The target is a DUF4183 domain-containing protein from Bacillus, possibly just one domain of it: MYISSTGQVGGLLNLSTLRIDLMNKTVETQVVNLLIFDTSVSPKATVFDETFNMPASSGTFRNFTPTIFPDQYEVVIRANTPNIVPFITGTAGVIGTLDANATFKSGDFFRWELPGAIVEL

The starting binder is a nanobody, with residues numbered sequentially along each chain: EVQLVESGGGLVQPGGSLRLSCAASGFTVSSYAMSWVRQAPGKGLEWVSYIYPKDGQTNYADSVKGRFTISRDNSKNTLYLQMNSLRAEDTASYYCARPGVGEDGKPVWGQGTLVTVSS

Predicted structure:
């Protein structure tokens, strides 16, 4: 399986919403797992865990709006292909202004491969 | 129609105990990372405690660690905060909250319940 991680990210005090956009760049339906961890505890704790199908050449998104904290988090995308492309944007304040410090482009992710596969839904 | 309703607040003496309840409707409490947050008069919001879905791991602010216990009763779809060894600085409105996750992304807050710790 292929893993894309933001690593630990801090400084969410004024962030209103974190939007995670995903693109399936393959010609096949892919099973994708989205994880969000609170990294302010040891071991880190899962606050969001969803597995879903992405049709060939499709995009999807998920929002995360913390109610106040955790202040430190990690976003992890798992798939059976390296070709699920992530993009993360954060919005801050009442009107949802984009926060450049909460933006993670595809190249901002740590990526590696582990044995095994994500099970089809 | 997603809703959180807190109860159990009141006046209590220093060193006393109080149990807050948060009844949830329109969603399953055990499916979300649920939290307690407080606001002292004239102050900002302060995170108090978190209970995680799946295995029910808990986390606490340093100011309440060892004195407060978060829990849930899945059969009643209810979140609890047991507060022991209360101090004057624990005086606040206490809110339970659910994060916004998924396509909806909208968080849910209760109305709050007032806890006053005074001699």
């Amino acid at each position: 399986m292929y893993i894309s991680s933001t690593g630990q990210v801090g400084g969410l005090l004024n962030l209103s919403t974190l939007r995670i956009d995903l693109m399936n760049k393959t010609v096949e339906t892919q099973v994708v797992n989205l994880l969000i961890f609170d990294t302010s505890v040891s071991p880190k704790a899962t606050v969001f865990d969803e597995t879903f199908n992405m049709p060939a050449s499709s995009g999807t998104f998920r929002n995360f709006t913390p109610t106040i904290f955790p202040d430190q988090y990690e976003v992890v995308i798992r798939a059976n292909t390296p070709n699920i492309v992530p993009f993360i944007t954060g919005t801050a304040g009442v009107i949802g202004t984009l926060d450049a410090n909460a933006t993670f482009k595809s190249g901002d992710f740590f990526r590696w491969e582990l044995p095994g596969a994500i099970v089809e839904l | 129609e997603v809703q959180l309703v807190e109860s159990g607040g009141g006046l209590v003496q220093p060193g006393g105990s109080l149990r807050l309840s948060c009844a949830a409707s329109g969603f399953t409490v055990s499916s979300y990372a649920m939290s307690w947050v407080r606001q002292a008069p004239g102050k900002g919001l302060e995170w108090v405690s978190y209970i995680y879905p799946k295995d029910g791991q808990t986390n606490y602010a340093d100011s309440v660690k060892g004195r407060f216990t978060i829990s849930r009763d899945n059969s009643k779809n209810t979140l609890y905060l047991q507060m022991n060894s209360l101090r004057a600085e624990d005086t606040a409105s206490y809110y339970c909250a659910r994060p916004g996750v998924g396509e909806d992304g909208k968080p849910v807050w209760g109305q709050g319940t007032l806890v006053t710790v005074s001699s």

All structures and binding effects here are computer predictions, not measurements.

How does Y52K+P107I affect binding? Very negatively, the prediction says. In the starting binder, Tyr52 of CDR2 hydrogen-bonds to the target's Asp38 and rests against its Ala45 and Val47, while Pro107 of CDR3 touches target Thr65. The candidate has no reliable bound position, so neither change can be judged alone. The starting design remains the current lead.

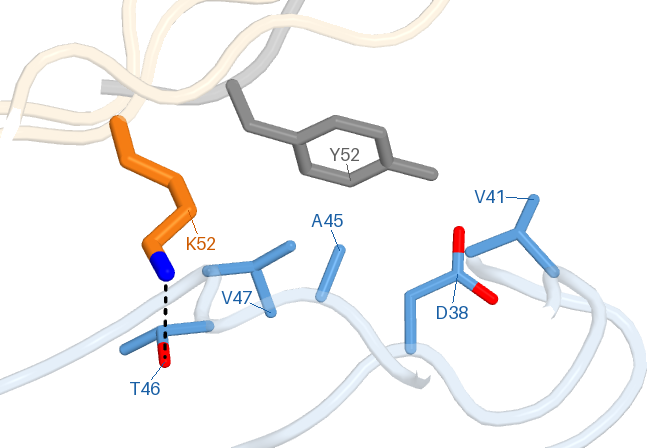
Y52K near Asp38, Ala45 and Val47, with the old side chain gray, the new one orange and target residues blue. Only one of the repeated predictions is pictured each time, with dashes for its possible hydrogen bonds; the description keeps to bonds found in a majority of the models.

Does G100F reduce the binder's affinity? Yes, predicted affinity falls sharply. Gly100 in CDR3 forms a backbone-to-backbone hydrogen bond with target Thr65, and with phenylalanine there the binder finds no convincing placement. Such a close approach may depend on glycine's small size or flexibility.

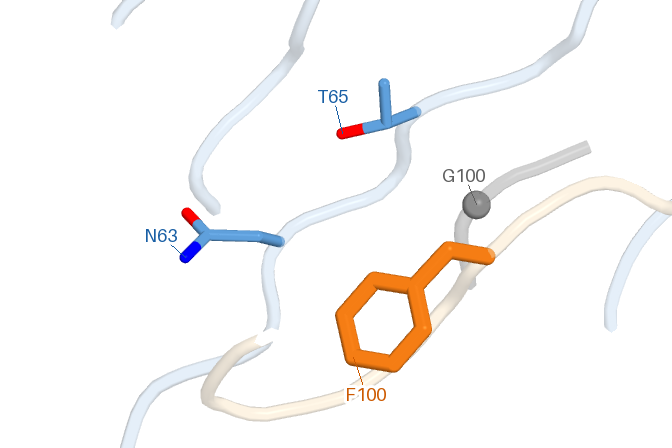
G100F beside the target's Asn63 and Thr65.

Does P107I alone strengthen or weaken the complex? It is predicted to strengthen it. Ile107 keeps proline's contact with target Thr65 and also reaches Thr67, its branched side chain plausibly suiting the threonine methyl groups. Binder Tyr50 gains a hydrogen bond to Thr67's backbone, though a few other contacts lapse. This becomes the current lead, and points to Y52K as the earlier pair's problem.

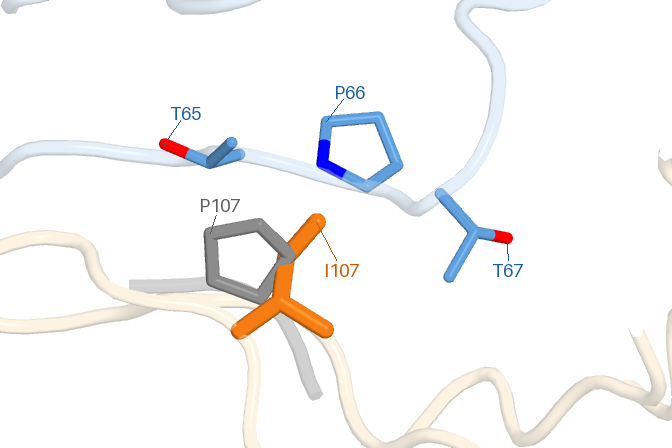
P107I with target residues Thr65, Pro66 and Thr67.

Does V101S show enhanced affinity over the current lead? No, modelled affinity is diminished. Serine at this CDR3 position still touches target Phe48, as valine did, but binder Tyr50 and Ile107 lose their links to target Thr67. The cost may lie in how the rest of this binder sits. Valine stays.

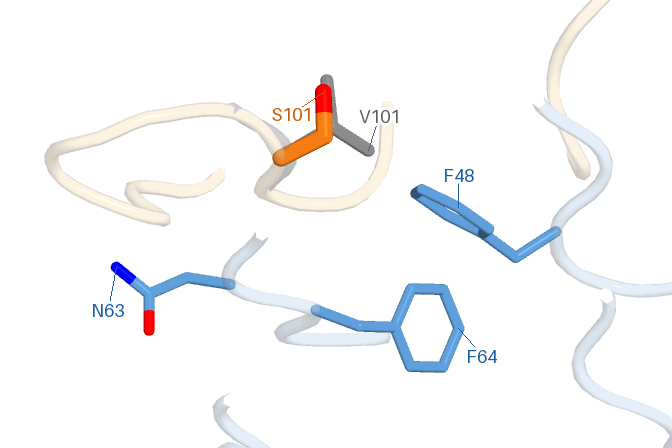
V101S among the target's Phe48, Asn63 and Phe64.

Is binding up, down or flat after P53L+P99L? Up, by prediction. In CDR2, Pro53 only leaned on target Thr46. Leu53 adds a backbone hydrogen bond to it and extends across Val47 and Phe48. In CDR3, Pro99 touched target Phe64, while Leu99 also covers Pro66 and Thr67. Leucine offers a longer greasy side chain and the backbone NH that proline lacks. The credit cannot be divided, and both changes enter the current lead.

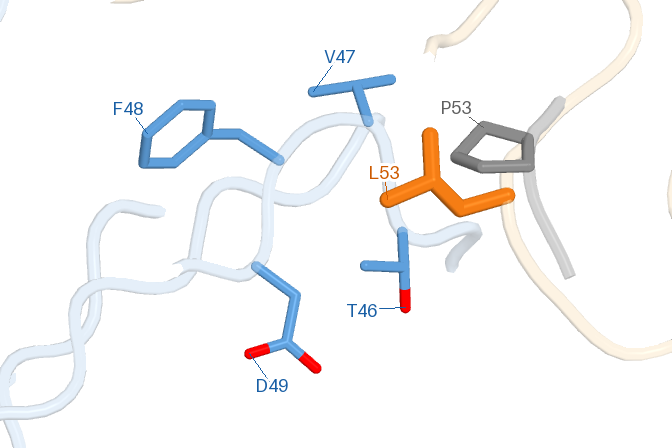
P53L along the target's Thr46, Val47, Phe48 and Asp49.

What is the impact of A33F+G100S? Negative, the model suggests. In CDR1, Phe33 keeps alanine's contact with target Val47 and adds Phe64. Ser100, however, only grazes the target, and the backbone bonds from binder positions 100 and 105 to target Thr65 both vanish. That loss may outweigh the new packing, though either change could be responsible.

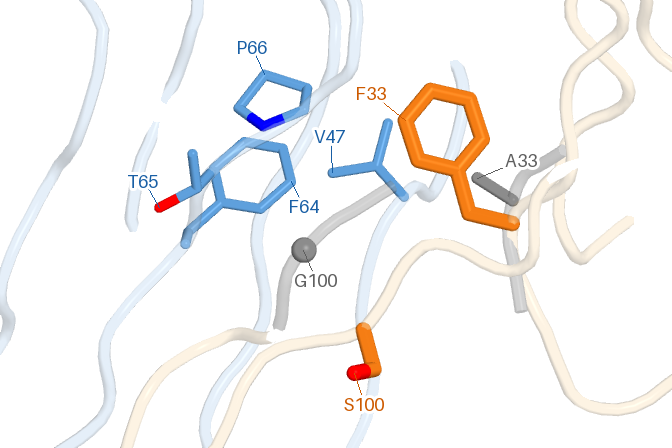
A33F and G100S near the target's Val47, Phe64, Thr65 and Pro66.

Does L53S reduce affinity? Yes, the computed drop is large. Ser53 preserves the backbone bond to target Thr46 but gives up leucine's packing against Thr46, Val47 and Phe48. The bond alone is apparently not enough, and this stretch of strand seems to need hydrophobic cover too.

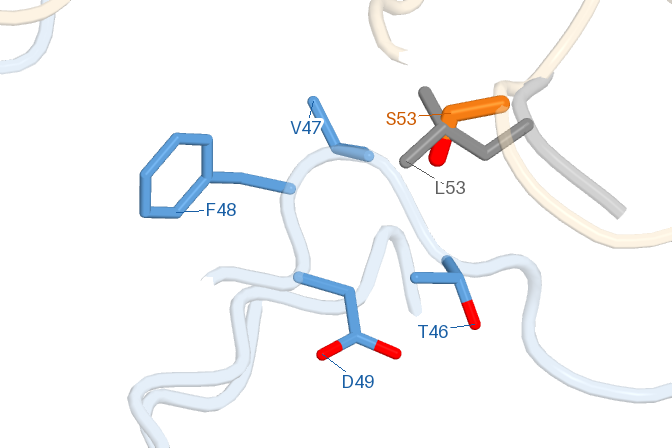
L53S opposite the target strand from Thr46 to Asp49.

Does Q57R strengthen or weaken the complex? It is expected to weaken it. Gln57 in CDR2 hydrogen-bonds to the backbone of target Pro43 and lies against Ala45. Arginine keeps both, adding Pro43 packing and a bond to the backbone of Lys44. Binder Asn59 loses target Val41, but the contacts do not clearly explain the decline.

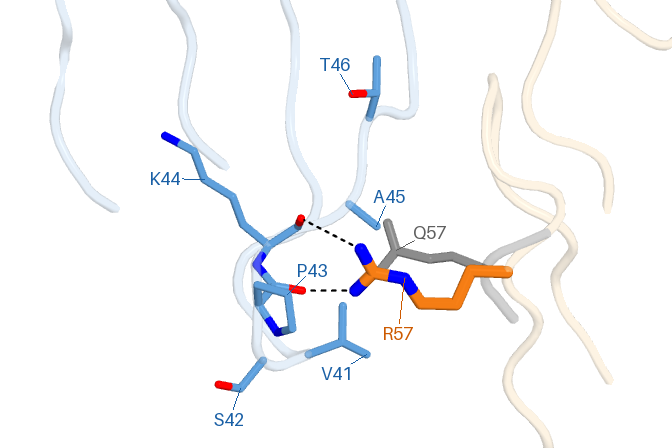
Q57R beside the target's Pro43, Lys44 and Ala45.

Does G102P bind better than the current lead? No, it is predicted to bind far worse. Gly102 in CDR3 pairs its backbone with that of target Asn63, whereas Pro102 merely rests on Arg62. Proline stiffens the chain and has no NH to donate, either of which could break the pairing.

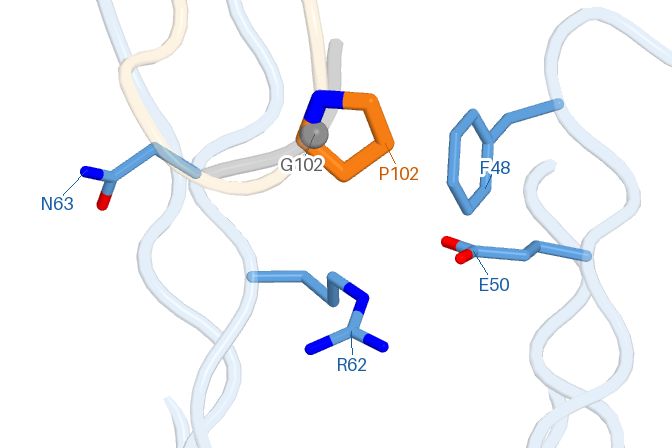
G102P next to the target's Arg62 and Asn63.

Up, down or flat for Y52F? Flat, in the prediction. Removing the hydroxyl costs the hydrogen bond to target Asp38, and the Thr46 contact goes too, but the ring still sits against Asp38, Ala45 and Val47. The ring therefore seems to matter more than the bond. The current lead keeps tyrosine.

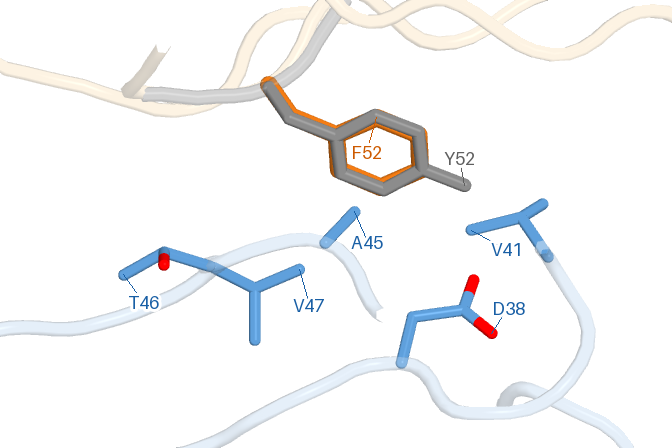
Y52F with the target's Asp38, Ala45 and Val47.

How would you describe the impact of A33R on binding? Negative, as modelled. Arg33 retains alanine's contact with target Val47 and reaches a hydrogen bond with target Tyr73, but neighboring binder Ser35 loses its bond to target Thr67. A long, charged side chain may crowd a spot where alanine fits easily.

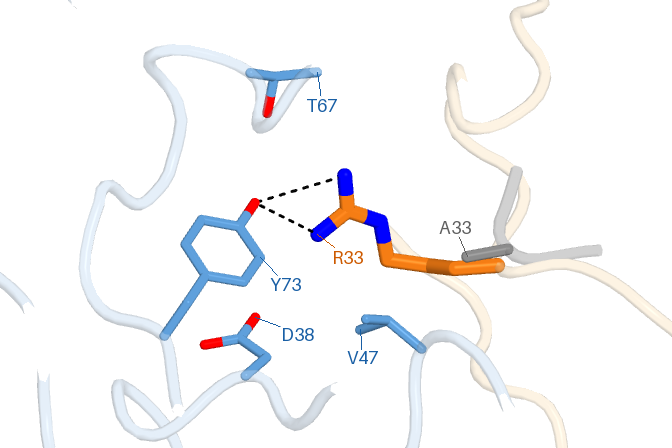
A33R among the target's Asp38, Val47, Thr67 and Tyr73.

Does K54Q lower affinity? Yes, predicted affinity decreases. Lys54 in CDR2 touches target Thr46 and forms a salt bridge with Asp49. Glutamine stays against Thr46 and hydrogen-bonds to it, but the salt bridge is gone. A neutral bond seems a poor substitute for that charge pair.

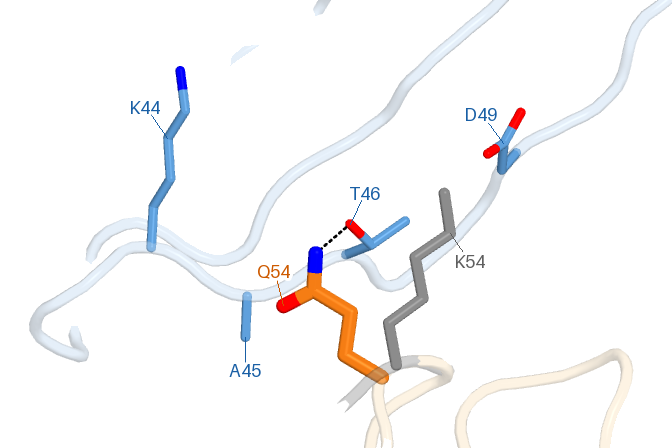
K54Q near the target's Thr46 and Asp49.

Does Y52P strengthen or weaken the complex? It weakens the modelled complex greatly. Of tyrosine's target partners, proline keeps only Ala45. Binder Tyr50 takes over the bond to target Asp38, but binder Leu53, Lys54 and Gln57 each lose a contact. Swapping the aromatic ring for proline probably unsettles much of CDR2.

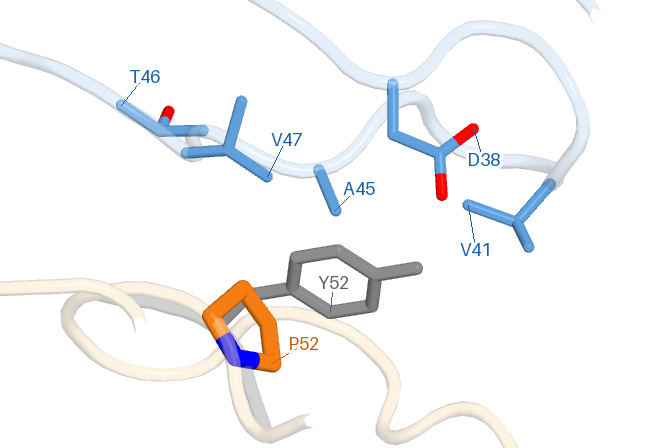
Y52P facing the target's Asp38, Ala45 and Val47.

Does G100R+E103K improve on the current lead? No, expected affinity is much lower. Both CDR3 positions keep their backbone bonds, 100 to target Thr65 and 103 to target Asn63. Lys103 touches target Phe61 but also puts a positive charge near target Arg62. Repulsion is a plausible cause, though replacing Gly100 may contribute as well.

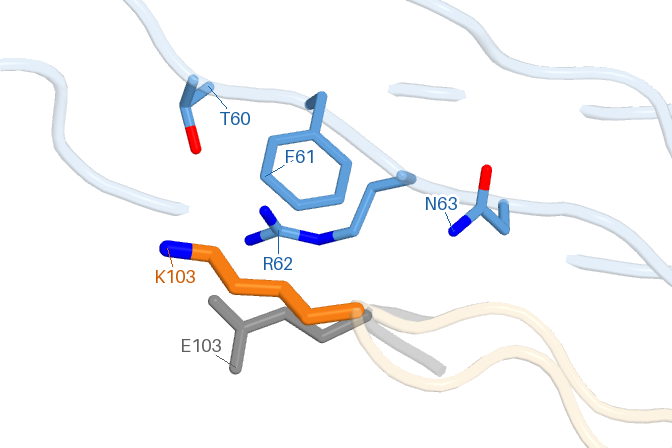
E103K beside the target's Phe61, Arg62 and Asn63.

Up, down or flat after Y52W+D104G? Far down, according to the model, which finds no dependable binding position. Asp104 in CDR3 only brushed target Asn63, while Tyr52 was closely engaged with the target's Asp38 and Ala45 to Val47. Tryptophan may be too bulky there, but the added glycine could also loosen CDR3.

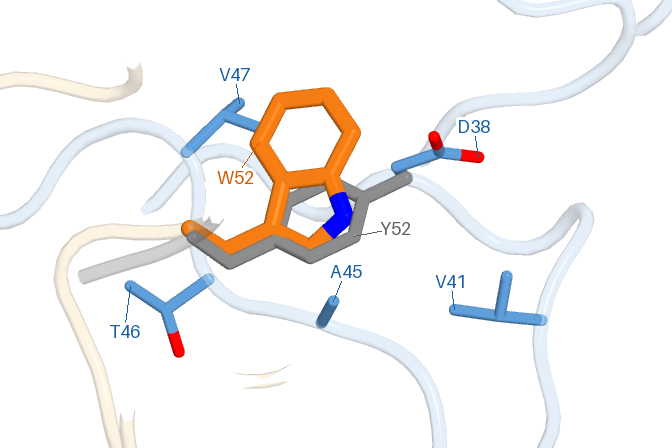
Y52W, laid onto the earlier design's pose, with the target's Asp38, Ala45 and Val47.

What effect does G105P have on binding? A negligible one, the prediction says. Pro105 maintains glycine's backbone bond to target Thr65 and adds packing against Asn63. This part of CDR3 seems to accept a rigid ring, perhaps because the bond survives. With no clear gain, glycine stays.

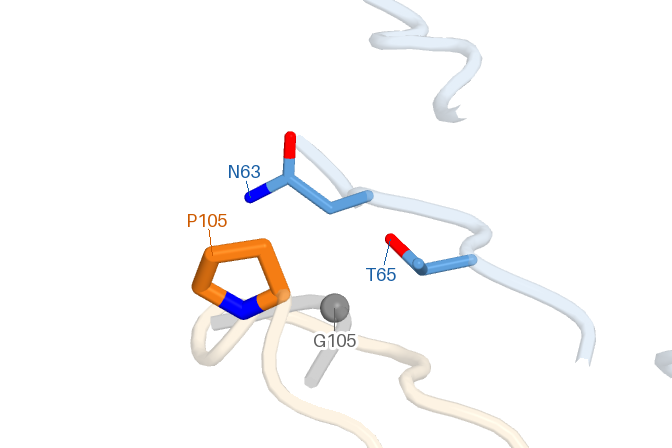
G105P near the target's Asn63 and Thr65.

Does I107H reduce affinity? No, computed affinity holds about steady. Isoleucine spans the target's Thr65, Pro66 and Thr67, while histidine touches only Thr65 and hydrogen-bonds to its backbone. The new bond may offset the lost packing. The current lead retains isoleucine.

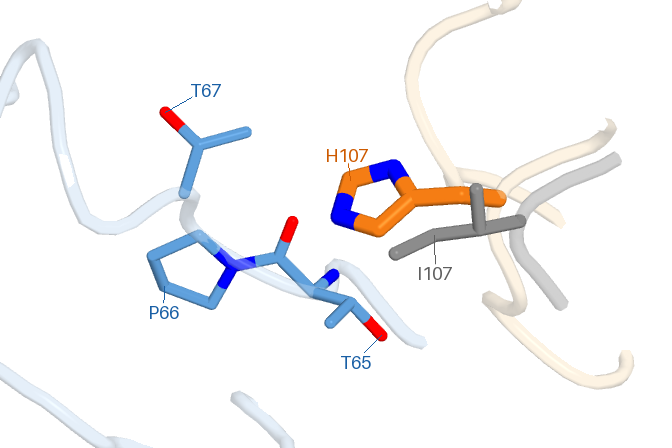
I107H against the target's Thr65, Pro66 and Thr67.

Does A33I+Y50L strengthen or weaken the complex? It is predicted to weaken it severely. Ile33 touches target Val47, just as alanine did. In CDR2, Tyr50 hydrogen-bonded to the backbone of target Ile68, but Leu50 makes no lasting contact, and binder Leu53 comes away from target Thr46. The missing tyrosine, crowding at 33, or both could be responsible.

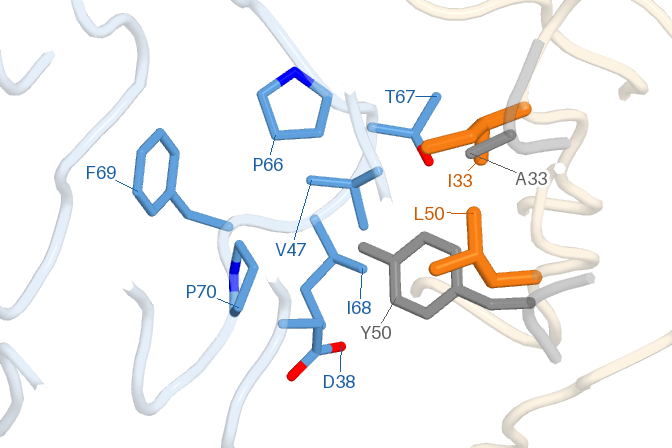
Y50L and A33I with the target's Val47, Thr67 and Ile68.

Does V101S, on the current lead with its two added leucines, enhance affinity? Yes, predicted affinity rises. Ser101 keeps valine's contact with target Phe48 and drops the one with Phe64, while binder Val37 and Tyr50 pick up target Thr67 and Ile68, respectively. These contacts do not fully explain the reversal. Perhaps Leu53 and Leu99 now supply enough hydrophobic packing to make valine dispensable. The change is kept.

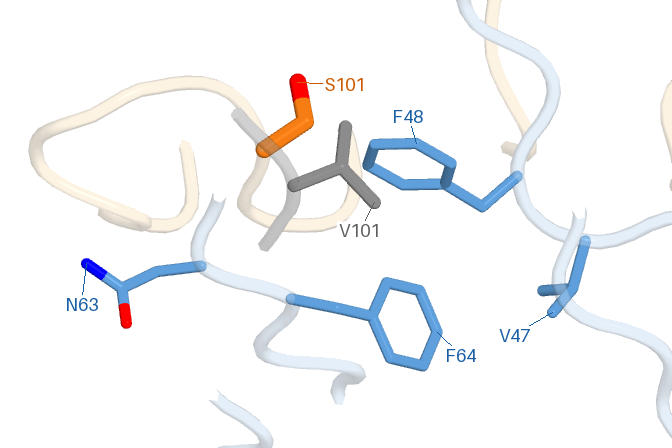
V101S near the target's Val47, Phe48, Asn63 and Phe64.

The best design overall carries P53L+P99L+V101S+P107I. It has a confidently modelled interface and is predicted to bind far better than the starting nanobody: EVQLVESGGGLVQPGGSLRLSCAASGFTVSSYAMSWVRQAPGKGLEWVSYIYLKDGQTNYADSVKGRFTISRDNSKNTLYLQMNSLRAEDTASYYCARLGSGEDGKIVWGQGTLVTVSS

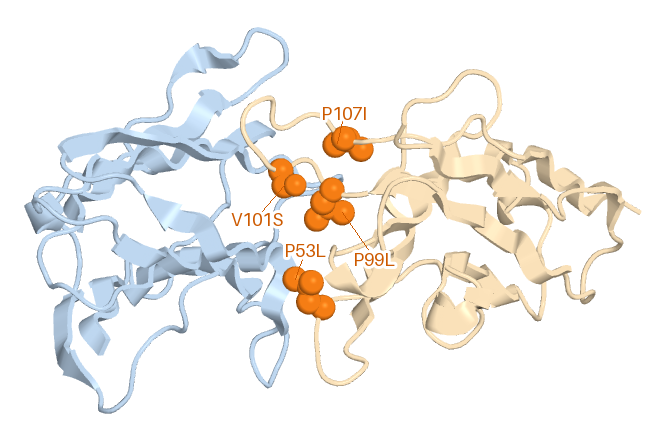
The whole final complex, with the target pale blue, the binder pale orange and side chains that differ from the start as orange spheres.

The predictions favor a binder that grips two stretches of this target. Along the target's Ala45 to Asp49, they favor a tyrosine or phenylalanine ring at binder position 52, a leucine at 53 that supplies both packing and a backbone bond, and a positive lysine at 54 facing Asp49. Nearby, alanine at 33 and glutamine at 57 fare better than arginine.

Along the target's Asn63 to Ile68, they favor backbone hydrogen bonds from binder Gly100, Gly102, Glu103 and position 105, flanked by Leu99 and by isoleucine or histidine at 107. Binder Tyr50 and Ser35 add hydrogen bonds around target Thr67. Serine at 101 is favored only in the design that already has both leucines.

The things to avoid are proline at binder positions 52 and 102, a small polar side chain at 53, bulk at 33 or 100, and probably a positive charge beside target Arg62. An extra hydrogen bond alone does not reliably improve predicted binding, and a change is best judged in the design that will carry it.